Side chain edits in a minibinder for 2-C-methyl-D-erythritol 2,4-cyclodiphosphate synthase

The target is 2-C-methyl-D-erythritol 2,4-cyclodiphosphate synthase from Mycoplasmatota.

Target sequence: MIRIGHSTDIHRLEEGNKLIIGGVRVPHYKGSVGHSDGDCLLHTVCESLIGALSLGDLGKLFPDTSEEFKGIDSSLLVRKVMIEVKRRGYRIVNIDSTVFLQTPKLANYIEEMRRNIALLLDIDIEFVSVKATTSERVGMVGREEAIQTESVVLVTND

Starting binder: MKLKLRKTYKFKGTREEVIKKAEKKIEELLKKYKISEKDKEKDYPSPNGPGPEYINEDDIYLVSVLYKIKENEYEVKFAVWKN

Here is the predicted structure of the unmutated complex.
Amino acid sequence: MIRIGHSTDIHRLEEGNKLIIGGVRVPHYKGSVGHSDGDCLLHTVCESLIGALSLGDLGKLFPDTSEEFKGIDSSLLVRKVMIEVKRRGYRIVNIDSTVFLQTPKLANYIEEMRRNIALLLDIDIEFVSVKATTSERVGMVGREEAIQTESVVLVTND
Amino acid sequence: MKLKLRKTYKFKGTREEVIKKAEKKIEELLKKYKISEKDKEKDYPSPNGPGPEYINEDDIYLVSVLYKIKENEYEVKFAVWKN
Repeated sequence: MIRIGHSTDIHRLEEGNKLIIGGVRVPHYKGSVGHSDGDCLLHTVCESLIGALSLGDLGKLFPDTSEEFKGIDSSLLVRKVMIEVKRRGYRIVNIDSTVFLQTPKLANYIEEMRRNIALLLDIDIEFVSVKATTSERVGMVGREEAIQTESVVLVTND
Repeated sequence: MKLKLRKTYKFKGTREEVIKKAEKKIEELLKKYKISEKDKEKDYPSPNGPGPEYINEDDIYLVSVLYKIKENEYEVKFAVWKN
């Protein structure tokens, strides 16, 4: 059986916060606002897996209103969900992600993001694609007010 | 699903030295939550990424992540969950 999961997410950017994308600290004067560590890319990686298993969304599994999750490392969320993937007899075939961010440029960080995600998902880096794009200075991403990410994952049990 | 514990440790040393320190903390957690070494699902694969993970028959999960901060300085983060 083959299953697909998808997620998109948007995080506000504010001065003084850390910018962490795919487990990589990216130097910048603005960073993500969020209940966890603010890693928008890992959130959509995690939530795409949740979606592939029909388990709902991040908010259902890891509620914002719970103090125990405040500031939690997104990699720990991914690893928790990966246990559920494996217990159901699934493995990840591939994942394709896009980061929408006006600045800074992400080209020098893509390989490390791919490596981090590959390690978190127990797959070869060959099966992890991360792409970065701007929004042409249009909208909330173009105004540097937000980062947006999307992830699509394919899983199989055969 | 309930988070039972979340902890971050900062260790100085080589990766191998840090892994040994992290293993001592894991032993304490295994005792506390009655998880045995047979429940292990994963070992340390690389300098950054997932560390050892365990799930016992009572659906208690131990997950960990290892991060290199800089040369000879690492963070190890743990979470214990009950489904």

Every structure and outcome here comes from a prediction model, and no binding has been measured.

The starting binder is our first reference, the design to beat. Its Val63 rests against target Arg79, and its Trp81 against target Phe62, Phe69, Ile72, Leu77 and Lys80. After Val63Met + Trp81Gln, how well does it bind?

Prediction: Probably less well than before. The variant cannot be placed reliably on the target. Losing an aromatic ring from a greasy patch is a plausible cause, though either edit could be responsible.

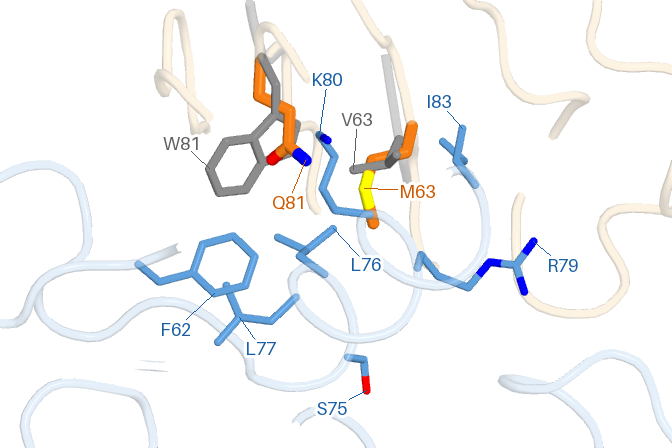
Val63Met + Trp81Gln laid onto the reference pose near target Phe62, Leu77 and Arg79, with old side chains gray, new ones orange and target residues blue. In every panel, a dashed line is a polar contact in that particular model; the description keeps to bonds found in a majority of the models.

In a binder loop, Glu53 forms a salt bridge with target Arg79. Would Glu53Leu leave binding unaffected?

Prediction: No, binding is expected to drop. No trustworthy pose emerges, but leucine can neither pair with arginine's charge nor accept its hydrogen bonds, which may explain the loss.

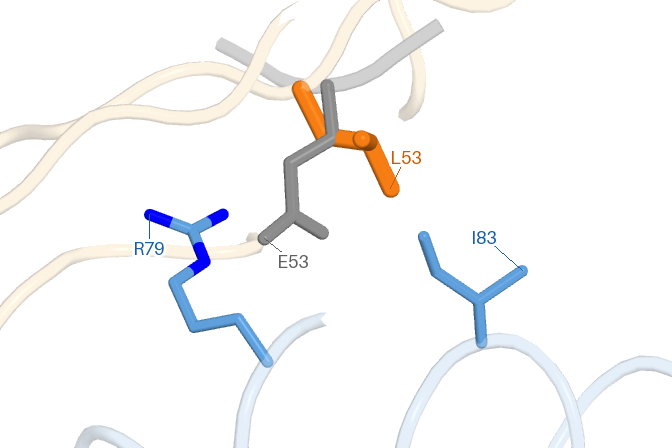
Glu53Leu beside target Arg79 and Ile83.

Glu53Gln + Tyr67Asp changes that same residue and a strand tyrosine that hydrogen bonds to target Asp73 and Ser75. Does this step improve, impair or maintain binding?

Prediction: It likely maintains it, and the reference stays. Gln53 hydrogen bonds to Arg79 and touches target Ile83, suggesting that a neutral polar partner can serve. Asp67 makes no lasting contact, although new contacts elsewhere may compensate.

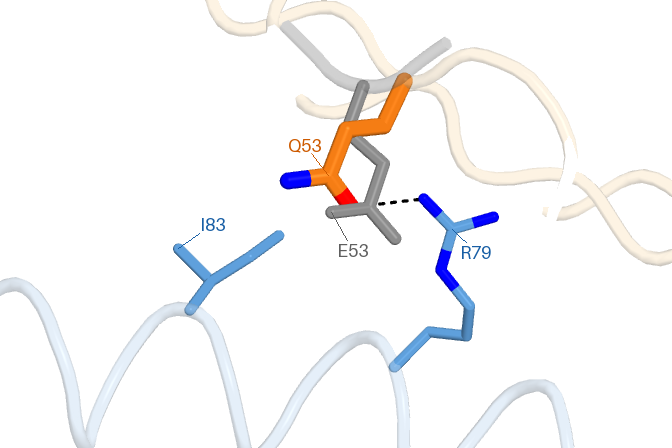
Glu53Gln beside target Arg79 and Ile83.

Leu3, on the binder's first strand, leans on target Glu68 and Phe69. Is the interaction likely to be reinforced by Leu3Asn?

Prediction: No, it is likely undermined. The model finds no convincing arrangement for the pair. Polar asparagine is presumably a poorer neighbor for the phenylalanine ring.

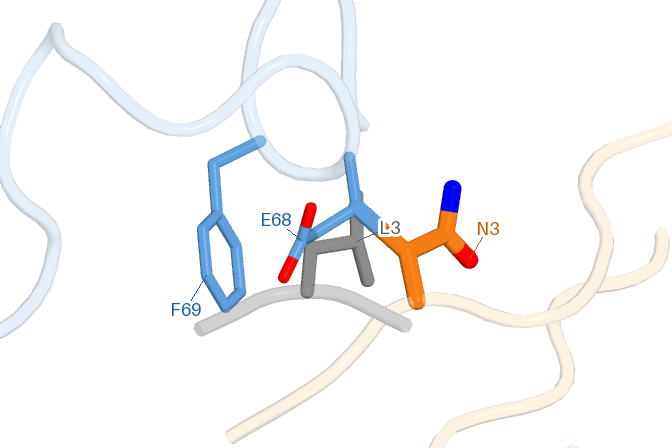
Leu3Asn with target Glu68 and Phe69.

Further along that strand, Arg6 touches target Ile72 and hydrogen bonds to the backbone of target Lys70. What does Arg6Tyr do to the interaction?

Prediction: It tightens the modelled interaction greatly, and this variant becomes the reference. Tyr6 lies against target Phe69, Ile72 and Leu76 and hydrogen bonds to the backbone of Asp73. Tyrosine seems to suit the spot because its ring covers nonpolar surface while its hydroxyl can satisfy a backbone group.

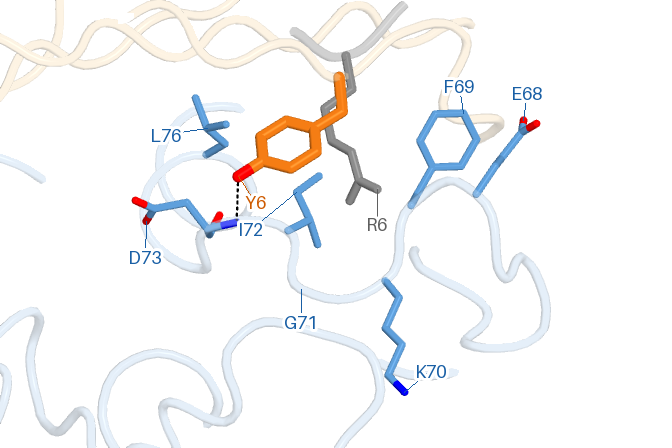
Arg6Tyr among target Phe69, Ile72, Asp73 and Leu76.

Tyr6Glu + Phe78Leu replaces that tyrosine and a strand residue that only grazes target Leu76. Would this variant bind less well than the reference?

Prediction: Yes, far less well. Glu6 keeps the backbone bond and still reaches target Ile72 and Leu76, but not Phe69, while Leu78 remains peripheral. A charge against nonpolar surface may be costly, though Phe78Leu could also disturb the binder's fold.

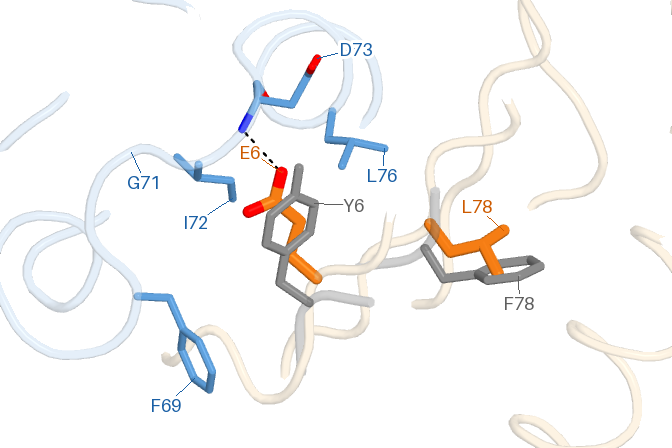
Tyr6Glu + Phe78Leu near target Phe69, Ile72 and Leu76.

Binder Pro50 nestles against target Arg79, Leu119 and Leu120, and binder Val65 meets target Leu76. After Pro50Ser + Val65Asn, how well does the design bind?

Prediction: Probably much less well than before. There is no dependable pose to inspect. Both edits put polar groups where strand residues met leucines, so lost hydrophobic packing is a reasonable guess.

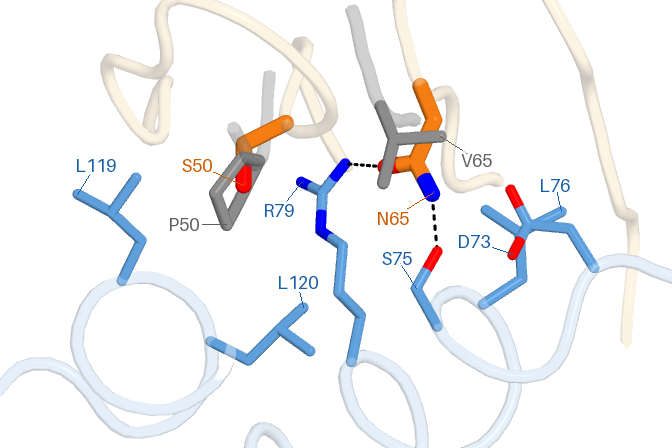
Pro50Ser + Val65Asn with target Leu76, Arg79, Leu119 and Leu120.

Pro50Trp + Glu53Asp enlarges the residue at that same proline site and shortens the acid paired with target Arg79. Is it true that binding would be unaffected?

Prediction: No, computed binding falls. Asp53 keeps the salt bridge, but Trp50 has no stable contact, and binder Lys42 loses its bridge to target Asp122. The bulky ring may not fit where proline did, although the shorter acid could contribute.

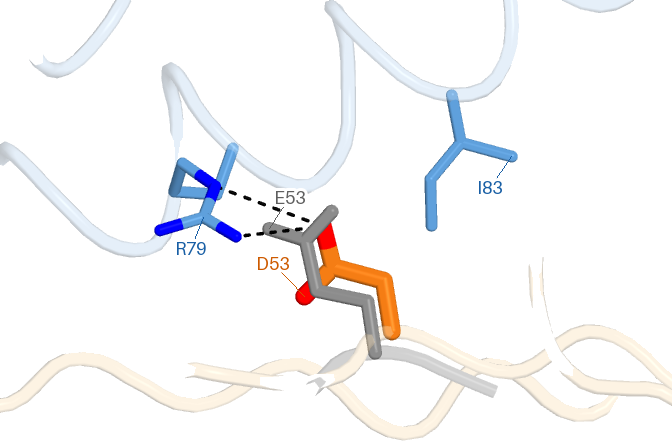
Glu53Asp beside target Arg79 and Ile83.

On the binder's strands, Leu5 just brushes target Phe69, and Lys77 forms a salt bridge with target Asp73. Does Leu5Lys + Lys77Thr improve, impair or maintain binding?

Prediction: It likely impairs it severely. Lys5 has no persistent partner on the target, and Thr77 touches target Leu76, which binder Ala79 no longer reaches. The missing charge pair may matter, but its effect cannot be separated from that of Leu5Lys.

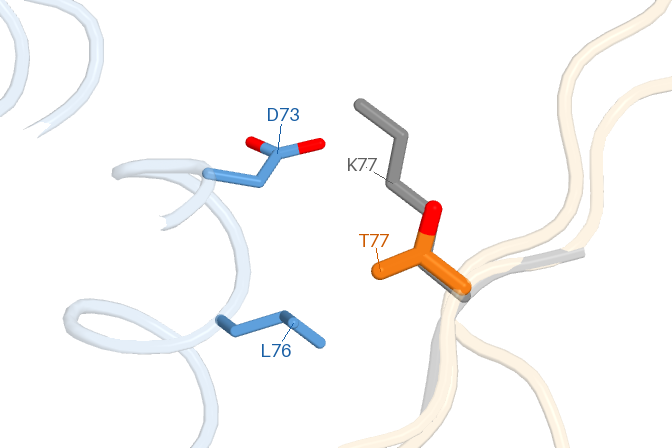
Lys77Thr with target Asp73 and Leu76.

Binder Lys4 skims target Phe69, while binder Trp81 now sits against target Phe62, Ile72, Leu77 and Lys80. Is Lys4Leu + Trp81Phe likely to reinforce the interaction?

Prediction: Yes, it is likely reinforced, and both edits enter the reference. Phe81 occupies the same patch, touching Phe69 in place of Ile72, and Leu4 makes no regular contact. The smaller ring may fit more comfortably, or leucine may help indirectly through the binder's strand.

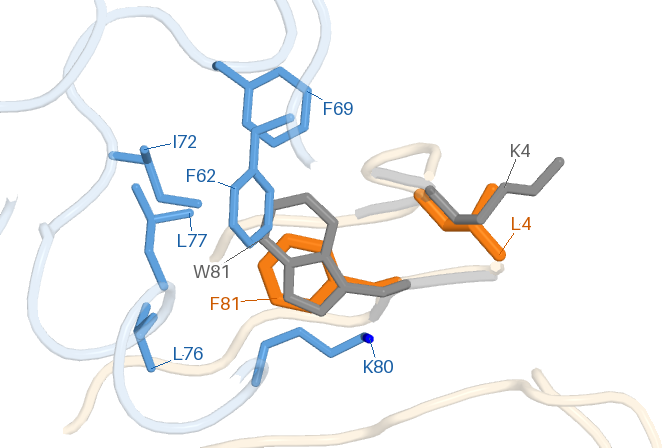
Lys4Leu + Trp81Phe near target Phe62, Phe69, Leu77 and Lys80.

At the binder's C terminus, Asn83 hydrogen bonds to target Lys80 and Glu84. What does Asn83Asp do to the interaction?

Prediction: It tightens the computed interaction and joins the reference. Asp83 forms salt bridges with target Lys80 and Arg87. Aspartate adds charge with little change in shape, and the attraction apparently outweighs repulsion from nearby Glu84.

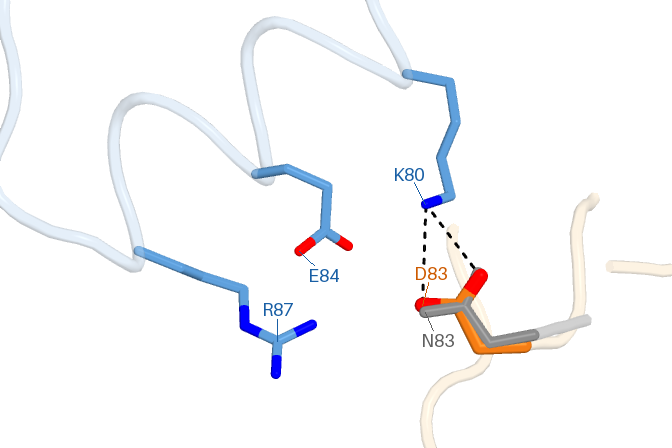
Asn83Asp among target Lys80, Glu84 and Arg87.

In this reference, Glu53 still pairs with target Arg79, and Phe81 contacts target Phe62, Ile72, Leu77 and Lys80. Would the Glu53Leu + Phe81Leu variant bind less well?

Prediction: Yes, by a wide margin. Leu53 trades the salt bridge for contact with target Ile83, and Leu81 has no firm hold on the patch. Glu53Leu was already unfavorable alone, and removing the ring probably adds to the cost.

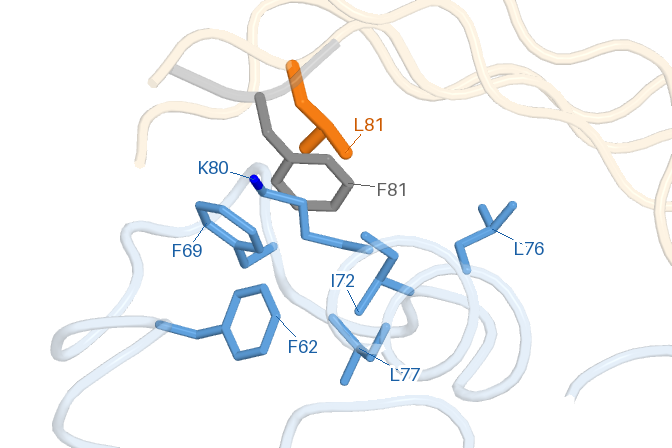
Phe81Leu with target Phe62, Ile72, Leu77 and Lys80.

Glu27, in the binder's helix, has no consistent target contact, whereas Asp83 bridges target Lys80 and Arg87. After Glu27Lys + Asp83Ala, how well does the binder bind?

Prediction: Probably far less well. Neither new residue engages the target. Losing the terminal salt bridges is the simplest explanation, though reversing a charge in the helix could have its own effect.

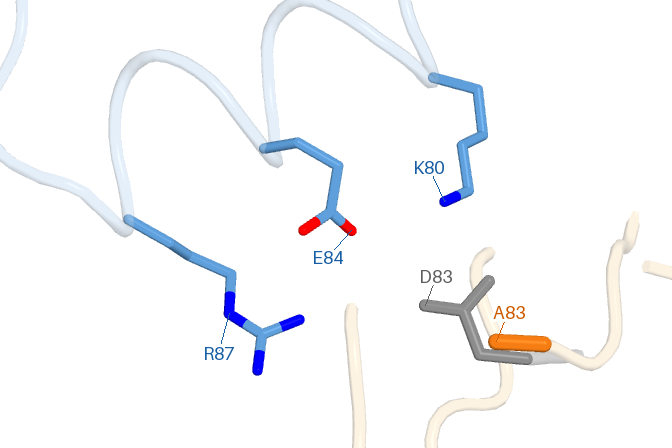
Asp83Ala near target Lys80, Glu84 and Arg87.

The reference's Tyr6 touches target Ile72 and Leu76 and bonds to the Asp73 backbone. Would Tyr6Trp leave binding as it is?

Prediction: No, binding is expected to weaken. Trp6 meets target Gly71 and Ile72, giving up Leu76 and the backbone bond, and binder Val65 and Tyr67 also lose contacts. An aromatic ring alone seems insufficient, so tyrosine's size and hydroxyl probably matter.

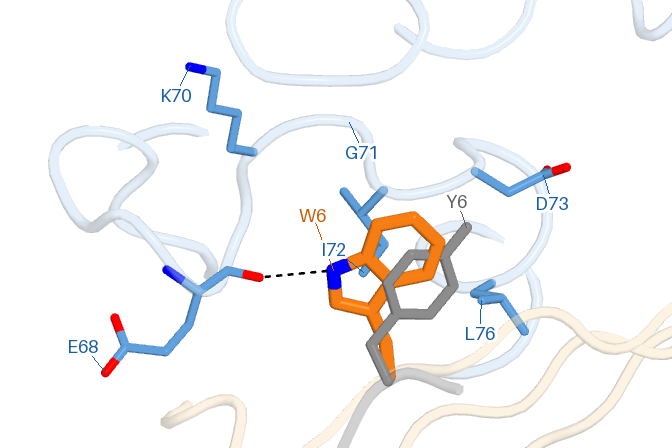
Tyr6Trp among target Gly71, Ile72, Asp73 and Leu76.

Tyr6Gln + Val63Met alters the same tyrosine and a strand valine lying against target Leu76 and Arg79. Does the pair improve, impair or maintain binding?

Prediction: It likely impairs it sharply. Gln6 bonds to the backbone of target Gly71 and Asp73, and Met63 reaches target Arg79, Lys80 and Ile83. Neither covers Leu76, and binder Phe81 loses target Phe62 and Leu77. Hydrogen bonds apparently cannot make up for that packing.

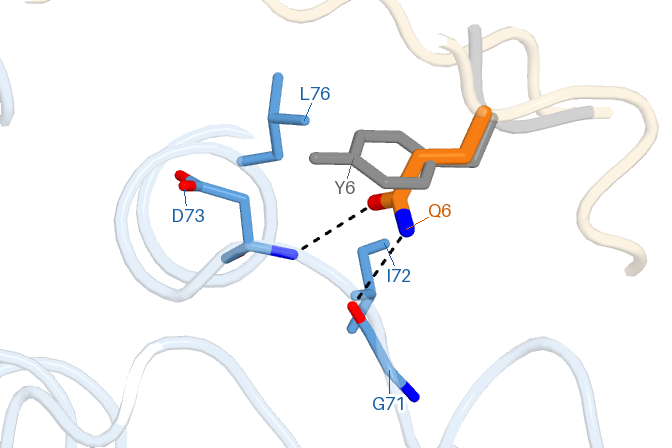
Tyr6Gln with target Gly71, Ile72, Asp73 and Leu76.

Val63Thr swaps a methyl for a hydroxyl on that valine, next to target Leu76 and Arg79. Is the interaction likely to be reinforced?

Prediction: No, it is likely left as is, and the reference stands. Thr63 makes only glancing contact with both residues, while the backbone of binder Ser46 gains a hydrogen bond to target Arg115. Keeping valine's compact, branched shape may be enough.

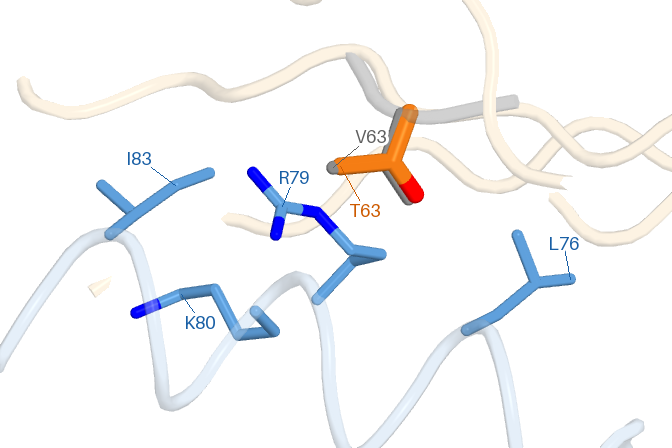
Val63Thr beside target Leu76 and Arg79.

The best design overall carries Lys4Leu + Arg6Tyr + Trp81Phe + Asn83Asp. It is predicted to bind far better than the start, with a confidently modelled interface.

Final binder: MKLLLYKTYKFKGTREEVIKKAEKKIEELLKKYKISEKDKEKDYPSPNGPGPEYINEDDIYLVSVLYKIKENEYEVKFAVFKD

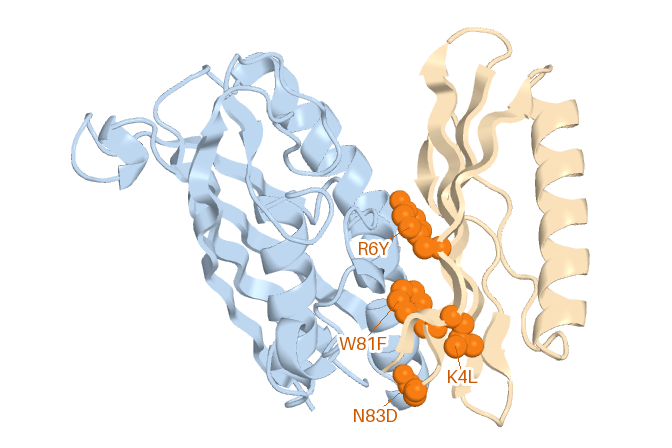
The whole final complex, with the target pale blue, the binder pale orange and side chains that differ from the start as orange spheres.

The predictions favor a binder that covers the target's nonpolar surface around Phe62, Ile72, Leu76 and Leu77 with well-sized rings. Tyrosine at binder position 6 has the clearest support, combining packing with a backbone hydrogen bond. Position 81 does best with phenylalanine, though that edit arrives together with Leu4. Binder Leu3, Pro50 and Val65 extend the packing, and position 63 accepts compact valine or threonine.

Around that surface, the predictions favor matching the target's charges: aspartate at binder position 83 for Lys80 and Arg87, glutamate or perhaps glutamine at 53 for Arg79, and probably lysine at 77 for Asp73. They argue against tryptophan at 6, leucine at 53 and asparagine at 3. With less certainty, since the edits come in pairs, they also discourage removing the rings at 6 and 81, replacing Pro50, making Val65 polar or lengthening Val63 to methionine.